Mutational analysis of an antibody Fv against a Segatella copri DUF1573 protein

The site on this target, a DUF1573 domain-containing protein from Segatella copri, poses a mixed chemical problem. Asparagine and glutamine side chains, which need hydrogen-bond partners when shielded from water, lie beside nonpolar prolines and a tryptophan. A binder has to cover the nonpolar surfaces without stranding the amides.

Target sequence: MKKLFFLLWMTGIGCLTMAKNPVGKIEFEKTSFHFGTFEKRIVRTCVFVFKNTGSAPVVINQVNTTCNCTSVRFAQIPILPNKKGYITVIYDGKYYNKGHFRKSIDVWSNAENGMVRLFISGTTK

Starting Fv: VH: EVQLQQSGADLVKPGASVKLSCTASGFTSTDYFMHWVKQRPEQGLEWIGRIFMKNGNAKYDPKFQGKATITTDTSSNTAYLQLSSLTSEDTAVYYCASNEARGGQPLKYWGQGTSVTVSS VL: DIQMTQSPASLSASVGETVTITCRASGNVYGYLAWYQQKQGKSPQLLVYSASRLADGVPSRFSGSGSGTQYSLKINSLQPEDFGSYYCQHYLYFPLTFGGGTKLEIK

Here is the predicted structure of the unmutated complex.
Amino acid sequence: MKKLFFLLWMTGIGCLTMAKNPVGKIEFEKTSFHFGTFEKRIVRTCVFVFKNTGSAPVVINQVNTTCNCTSVRFAQIPILPNKKGYITVIYDGKYYNKGHFRKSIDVWSNAENGMVRLFISGTTK
Amino acid sequence: EVQLQQSGADLVKPGASVKLSCTASGFTSTDYFMHWVKQRPEQGLEWIGRIFMKNGNAKYDPKFQGKATITTDTSSNTAYLQLSSLTSEDTAVYYCASNEARGGQPLKYWGQGTSVTVSS
Amino acid sequence: DIQMTQSPASLSASVGETVTITCRASGNVYGYLAWYQQKQGKSPQLLVYSASRLADGVPSRFSGSGSGTQYSLKINSLQPEDFGSYYCQHYLYFPLTFGGGTKLEIK
């Protein structure tokens, strides 16, 4: 009696309530960075910090930028649950027009939230 | 509906090169990966590498470094696999397969395969 | 590199039987594991992803399970269309390696 009821309960609950597969989740501390005003010949760098708040490793698969003025570095290894990862963004505006800029950085990963868009902005003189 | 259409079969001589193509239709953006997979006659599947269609960044199994080159023409949704210095070990069916860039997705879409035969 | 060891390499079974195919990873793949079916002369097709999730259109007689380094594909009540080759693949670390395959044949 109890064993059969327990087995049915386990199979029913197991099928309906479990998101069985652990998933990674990316939570960035900030998704925007403002460099302020600087001379366009000066290379500027910032770091976006994220935490894997999921239950499975996160791998950054690709990072896409819209401009050769913006380059990105990131770890190629999995970021384990509850560990931090870093996206380093480098802006080199030397060959670009002076003035205000806002550039997007698309971070593609195996995390449940998939793609996260980051922004850098500033003004070159 | 996503479909992957591959180029036709090739018969090539040892030492030559071959360039295979795979054209995707039905994707709404270029935010996807194209993978290449090798299957020798009566053998299993081997992952060669993948390319991000939006920016052309490619990654390879080290076993295929120097043998395989994966490129893309983003405007035509076409990926290419070039195989160099062909030997009999390169005789196989080559598949393209794709997944969304949102990682953690398996190879959801497959092309029909391209047979490459290397013979003297 | 993560190696995927698939067993058995071949399996004979009758329509209506239940079979299980196993896949062992040389390291933890954290459920980033897929199963593919390849019928003779055809392209592979996705059956299972994330270890246990069925791809769209896959009959419920297929099920995947496992975690860590040990994964299984179970096929309940085999149908004639289920015969062919089955491959596991992990998709966490590069390279994205496949298992050696299991050929499922009619007894």

All structures and binding outcomes here are predicted, and none is measured. Binder residues are marked HC (heavy chain) or LC (light chain) and are numbered sequentially along each chain, not by an antibody scheme. Each variant is built on and compared with the incumbent, the best design up to that point.

(1) HC p.Asp31Leu replaces a CDR-H1 aspartate that rests against target Trp108. Predicted affinity is much lower, and no reliable binding mode emerges. Although leucine is usually a reasonable neighbor for an indole ring, this position may need a short, polar side chain.

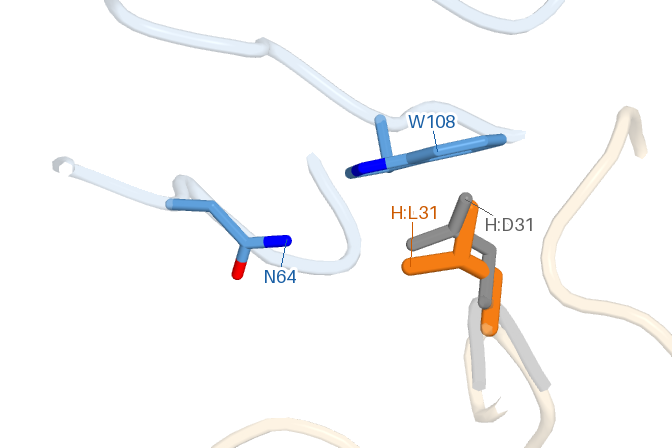
HC p.Asp31Leu near target Asn64 and Trp108, with the old side chain gray, the new one orange and target residues blue. Each close-up shows one of several predicted models, with close polar atoms joined by dashes; the text follows the consensus of the predictions, so the two can differ.

(2) HC p.Gly104Leu / LC p.Tyr30Thr / LC p.Arg53Tyr alters CDR-H3, CDR-L1 and CDR-L2. The original tyrosine lies against target Pro57, while the glycine and arginine graze target Asn110 and Asn21, respectively. The calculation strongly disfavors the variant and cannot place it with confidence. Lost ring packing or a crowded CDR-H3 could be responsible, but the effects cannot be separated.

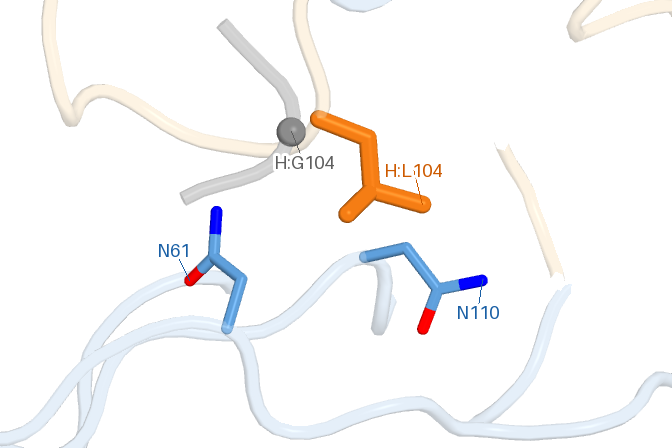
HC p.Gly104Leu with target Asn61 and Asn110.

(3) HC p.Gly103Ala adds a methyl group to a CDR-H3 glycine that shares a backbone-to-backbone hydrogen bond with target Ser109. The mutation is predicted to be neutral and is not kept. Alanine holds no persistent contact with the target, which suggests that this hydrogen bond is dispensable in the starting design.

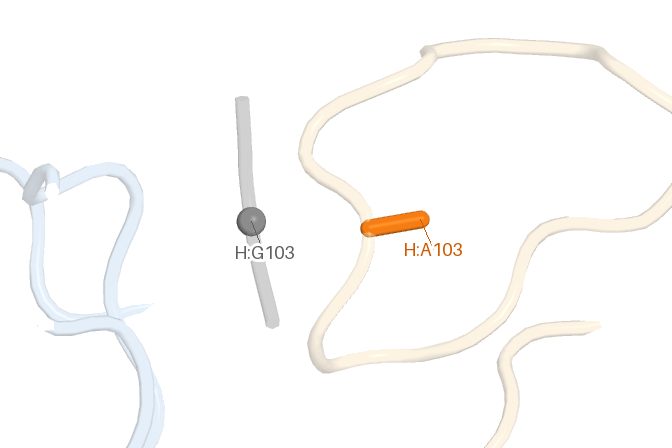
HC p.Gly103Ala, with the old binder superposed on the new pose.

(4) LC p.Tyr32Trp enlarges a CDR-L1 tyrosine that contacts target Ala56 and Asn110 and hydrogen-bonds to both Asn110 and the Pro57 backbone. The change is predicted to be strongly deleterious. No dependable complex is obtained, plausibly because the bulkier indole cannot reproduce the fit and hydrogen-bond geometry of the phenol.

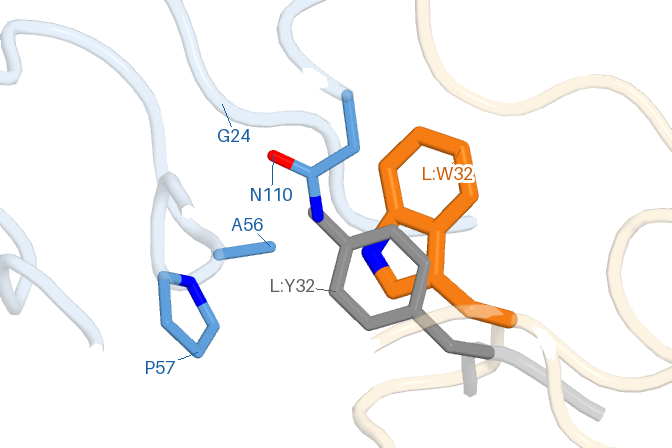
LC p.Tyr32Trp among target Gly24, Ala56, Pro57 and Asn110.

(5) HC p.Asp31Asn / LC p.Tyr93Val / LC p.Phe94Leu changes the aspartate beside target Trp108 and two CDR-L3 aromatics. LC Tyr93 rests on target Pro78, while LC Phe94 has no lasting target contact. Predicted affinity is much higher, and the variant becomes the incumbent.

HC Asn31 stays against target Trp108, and LC Val93 meets both target Val59 and Pro78, while LC Leu94 remains unengaged. HC Asn55 gains a hydrogen bond to target Gln62, and LC Tyr30 takes over the target Ala56 contact from LC Tyr32, whose backbone partner switches from target Pro57 to Asn110. Compact valine may suit the nonpolar patch, and a neutral amide may be easier to bury than a carboxylate, but no single mutation can be credited.

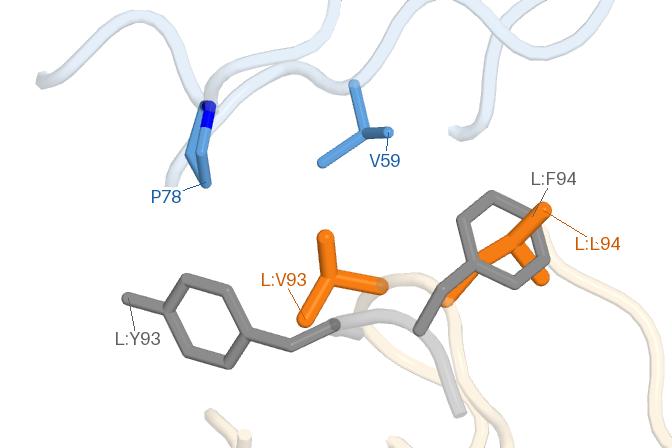
LC p.Tyr93Val / LC p.Phe94Leu with target Val59 and Pro78.

(6) HC p.Phe33Trp / LC p.Tyr30Phe / LC p.Tyr32His exchanges three rings. In CDR-H1, HC Phe33 covers target Asn61 and Gln62; LC Tyr30 covers target Ala56 and Pro57; and LC Tyr32 lies against target Asn110 and bonds to its backbone. The set is strongly disfavored by the calculation. HC Trp33 keeps both partners, LC Phe30 keeps only target Pro57, and LC His32 hydrogen-bonds to target Asn110 without packing against it. Heavy-chain contacts with target Gln62, Asn64 and Trp108 are lost elsewhere, suggesting a loosening across the interface.

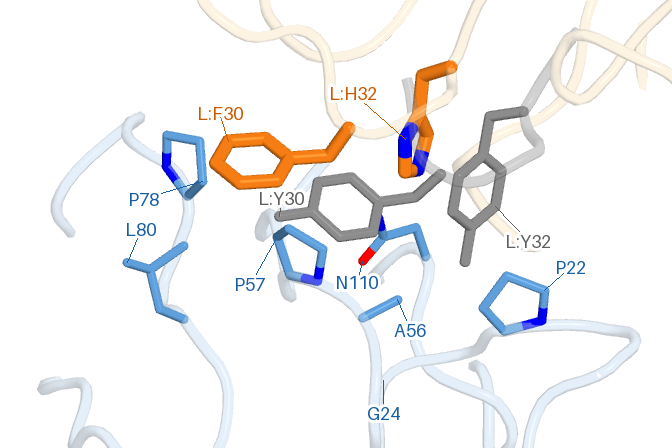
LC p.Tyr30Phe / LC p.Tyr32His with target residues including Ala56, Pro57 and Asn110.

(7) HC p.Lys54Gln / LC p.Gly31Tyr / LC p.Tyr32Gly replaces a CDR-H2 lysine lying along target Asn64 and effectively moves the tyrosine at target Asn110 back one place, to a position with no stable contact. Predicted affinity is far lower. HC Gln54 hydrogen-bonds to target Asn64, but neither new light-chain residue engages the target. Losing the LC Tyr32 ring is a likely cost, apparently not repaid by new LC Tyr30 contacts with target Pro78 and Leu80.

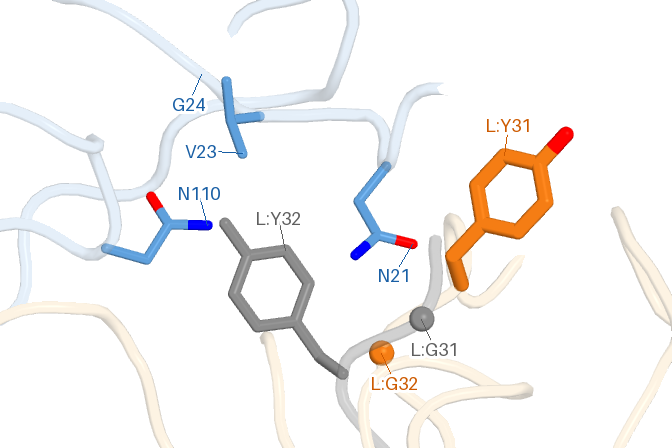
LC p.Gly31Tyr / LC p.Tyr32Gly with target Asn21, Val23, Gly24 and Asn110.

(8) HC p.Phe52Ser / HC p.Asn57Thr / HC p.Gly103Tyr removes a CDR-H2 ring spanning target Gln62, Asn64 and Trp108, an amide bonded to target Gln62, and the glycine paired with target Ser109. The combination is predicted to be strongly deleterious, and its placement is uncertain. Serine presumably cannot replace the broad phenyl surface, and tyrosine may crowd CDR-H3.

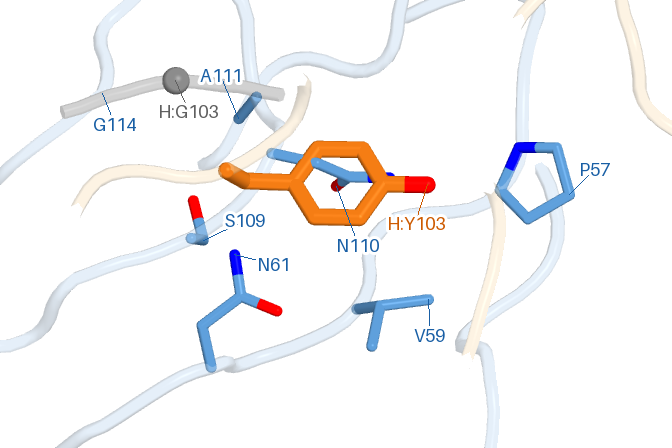
HC p.Gly103Tyr, laid onto the earlier design's pose, with target residues including Asn61, Ser109 and Asn110.

(9) HC p.Arg50Asn / HC p.Gly103Glu / HC p.Gly104Thr shortens a CDR-H2 arginine bonded to the target Asn61 backbone and adds side chains to both glycines near target Ser109. Predicted affinity is lower. None of the new residues holds a target contact, and HC Phe33 leaves target Asn61, although LC Tyr32 and LC Leu92 gain contacts with target Pro57. Asparagine is probably too short to reach the arginine's partner, and the glycine replacements may displace their loop.

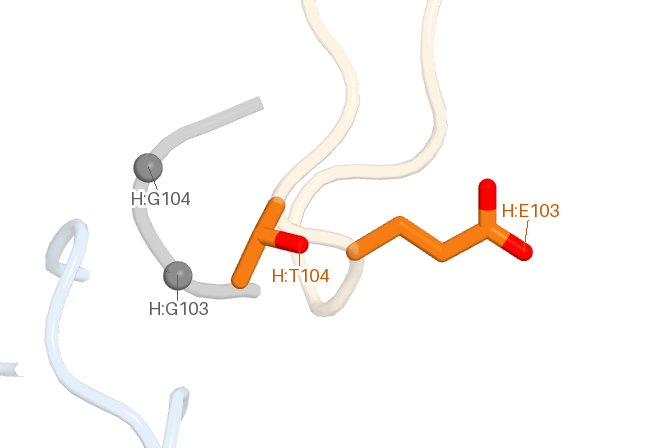
HC p.Gly103Glu / HC p.Gly104Thr, with the old binder superposed on the new pose.

(10) HC p.Asn31Phe puts a ring in place of the amide adjoining target Trp108. The calculation strongly disfavors it. Phenylalanine still meets the tryptophan, but the pose shifts: HC Phe33 and HC Arg50 lose target Asn61, HC Lys54 loses target Asn64, and CDR-H3 forms new backbone bonds with target Asn110 and Ala111. Together with the leucine result, this suggests that large hydrophobic groups fit poorly here.

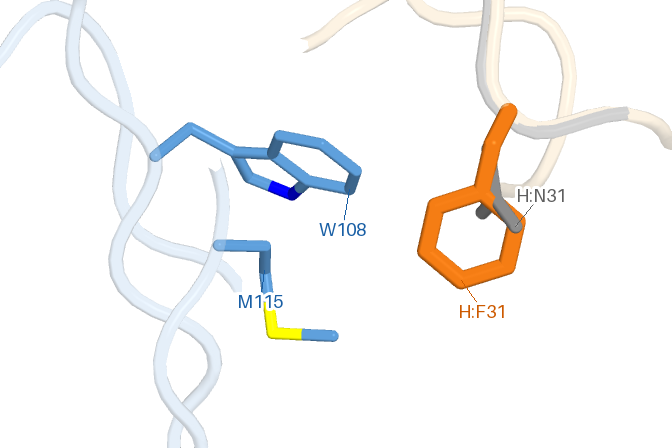
HC p.Asn31Phe near target Trp108 and Met115, with the old binder superposed on the new pose.

(11) LC p.Leu92Ile swaps isomers at a CDR-L3 position that only brushes target Val59 and Asn110. Predicted affinity is much lower. Isoleucine makes the same marginal contacts, and the bond from HC Asn55 to target Gln62 disappears. These contacts do not explain so large a penalty.

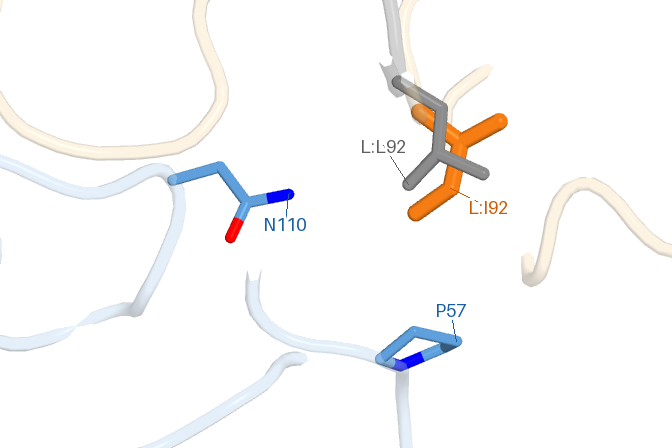
LC p.Leu92Ile beside target Pro57 and Asn110.

(12) HC p.Gly103Leu / LC p.Tyr30His / LC p.Leu92Tyr changes the glycine bonded to target Ser109, the ring over target Ala56 and Pro57, and the leucine skimming target Val59 and Asn110. The variant is predicted to be strongly deleterious. It finds no well-defined orientation, perhaps because two enlarged side chains obstruct a close approach.

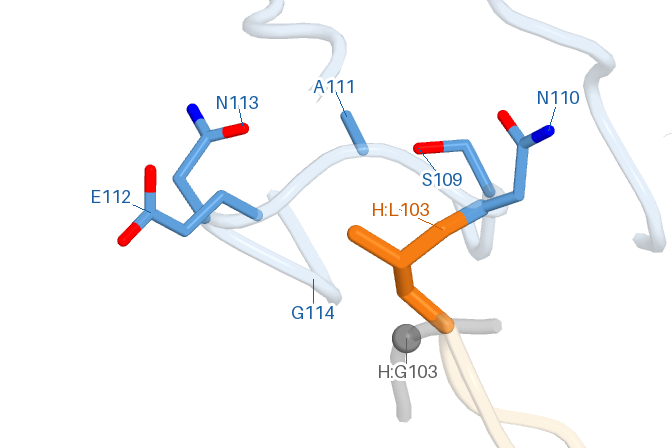
HC p.Gly103Leu with the target segment from Ser109 to Gly114.

(13) HC p.Arg50Tyr replaces the arginine that hydrogen-bonds to the target Asn61 backbone. Predicted affinity is essentially unchanged, so the incumbent stays. Tyrosine bonds to the same backbone, while HC Gly104 replaces LC Tyr32 as a partner of the target Asn110 backbone. Reach and hydrogen bonding therefore seem more important here than positive charge.

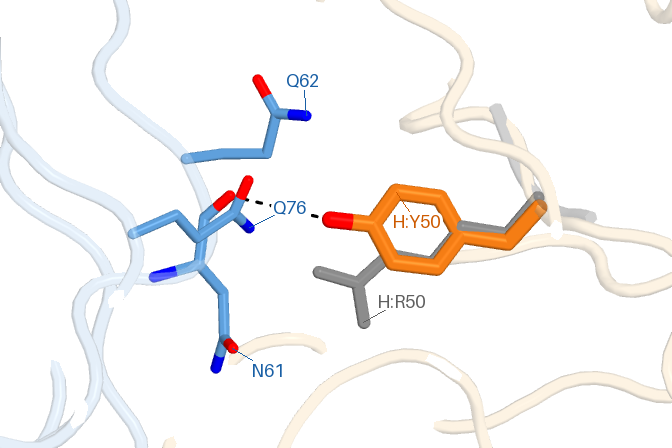
HC p.Arg50Tyr with target Asn61, Gln62 and Gln76.

(14) HC p.Pro106Tyr replaces a CDR-H3 proline that has no persistent target contact. The mutation is predicted to be beneficial and is carried forward in a new incumbent. Tyrosine also stays off the target, but its neighbors gather around target Asn61: the HC Ala101 and HC Gly103 backbones hydrogen-bond to it, and HC Gln105 settles against it. HC Asn55 and HC Asn57 give up their bonds to target Gln62. The benefit is probably indirect, with removal of the proline constraint letting the loop rearrange.

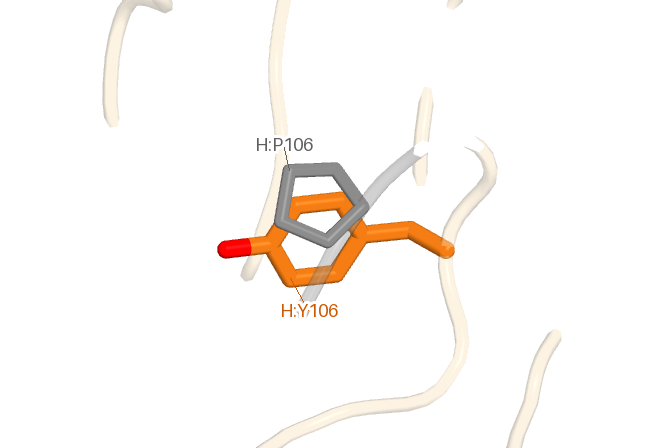
Close-up of HC p.Pro106Tyr.

(15) HC p.Phe33Leu / LC p.Tyr30Phe / LC p.Tyr32Arg alters the ring on target Asn61 and Gln62, the ring now on target Pro57 and Leu80, and the phenol now bonded to target Asn110 and the Pro57 backbone. This variant is strongly disfavored by the calculation. The Fv docks differently, with LC Phe30 against target Gln76 and Ile77, LC Arg32 bonded to the target Ile60 and Gln76 backbones, and HC Leu33 scarcely in contact. The original aromatics may jointly set the orientation.

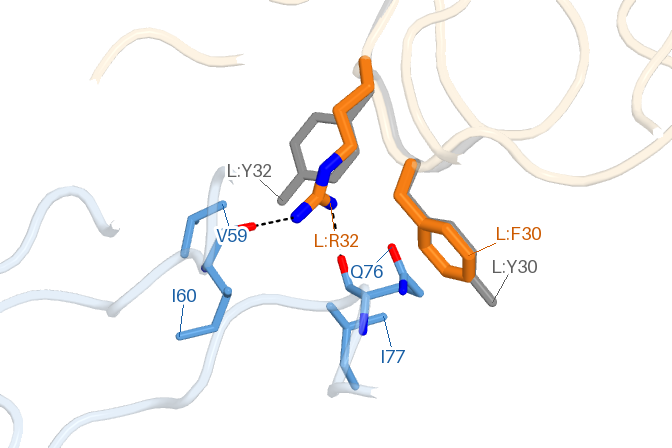
LC p.Tyr30Phe / LC p.Tyr32Arg near target Val59, Ile60, Gln76 and Ile77, with the old binder superposed on the new pose.

(16) HC p.Phe33Asn / HC p.Asn57Ser / LC p.Ser50Tyr changes the ring covering target Asn61 and Gln62, plus residues lightly touching target Gln62 and Asn21, respectively. Predicted affinity is lower. HC Asn33 only grazes target Gln62, HC Ser57 disengages, and HC Ala101 loses its bond to target Asn61. LC Tyr50 rests on target Asn21 and CDR-H2 gains hydrogen bonds, but these additions apparently fail to offset the thinner coverage of target Asn61.

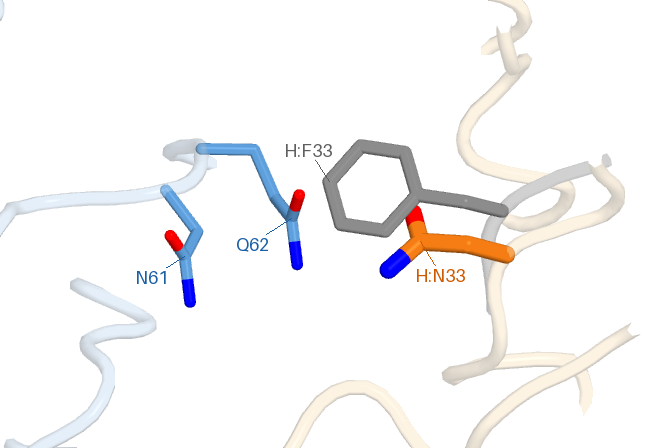
HC p.Phe33Asn beside target Asn61 and Gln62.

(17) HC p.Gly103Pro replaces the glycine whose backbone now bonds to both target Asn61 and Ser109. The mutation is predicted to be strongly deleterious. Proline makes no stable contact, and HC Ala101 also loses its bond to target Asn61. Since alanine loses the target Ser109 bond without penalty in the starting design, the likelier cause is that proline, rigid and lacking a backbone NH, disrupts the loop's fit around target Asn61.

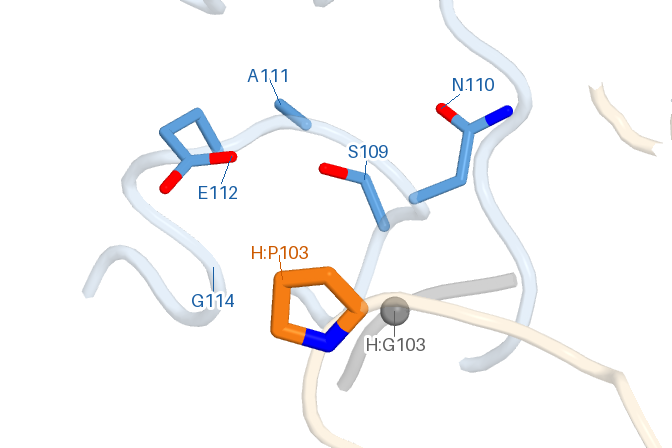
HC p.Gly103Pro with target residues including Ser109, Asn110 and Ala111.

The best design overall is variant 14, which carries HC p.Asp31Asn / HC p.Pro106Tyr / LC p.Tyr93Val / LC p.Phe94Leu. Its predicted affinity is much higher than that of the starting Fv, and its interface is modelled with confidence.

Final Fv: VH: EVQLQQSGADLVKPGASVKLSCTASGFTSTNYFMHWVKQRPEQGLEWIGRIFMKNGNAKYDPKFQGKATITTDTSSNTAYLQLSSLTSEDTAVYYCASNEARGGQYLKYWGQGTSVTVSS VL: DIQMTQSPASLSASVGETVTITCRASGNVYGYLAWYQQKQGKSPQLLVYSASRLADGVPSRFSGSGSGTQYSLKINSLQPEDFGSYYCQHYLVLPLTFGGGTKLEIK

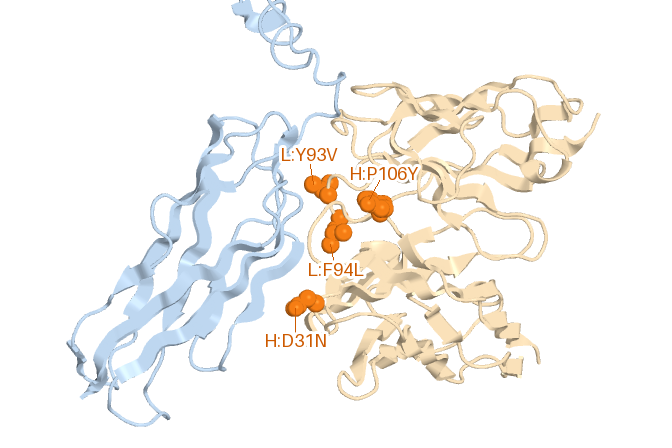
The final complex, with the target pale blue, the binder pale orange and side chains that differ from the start as orange spheres.

The predictions favor a heavy chain that combines aromatic cover with hydrogen bonds over target Asn61, Gln62 and Asn64. HC Phe33 and HC Phe52 supply the rings, and HC position 50 accepts a long hydrogen-bonding side chain, either arginine or tyrosine. Beside target Trp108, HC position 31 is best kept small and polar. CDR-H3 meets target Asn61 and Ser109 largely through its backbone, and fares best with glycine retained at HC 103 and tyrosine replacing proline at HC 106.

On the light chain, the predictions favor LC Tyr30 and LC Tyr32 around target Pro57, with the latter bonded to target Asn110, and LC Leu92 and LC Val93 against target Pro78, although valine is tested only in combination. They argue against large hydrophobic residues at HC 31, proline at HC 103, tryptophan at LC 32 and isoleucine at LC 92. Bulky groups at HC 103 and replacement of the heavy-chain phenylalanines are also disfavored, though that evidence comes only from combined mutations.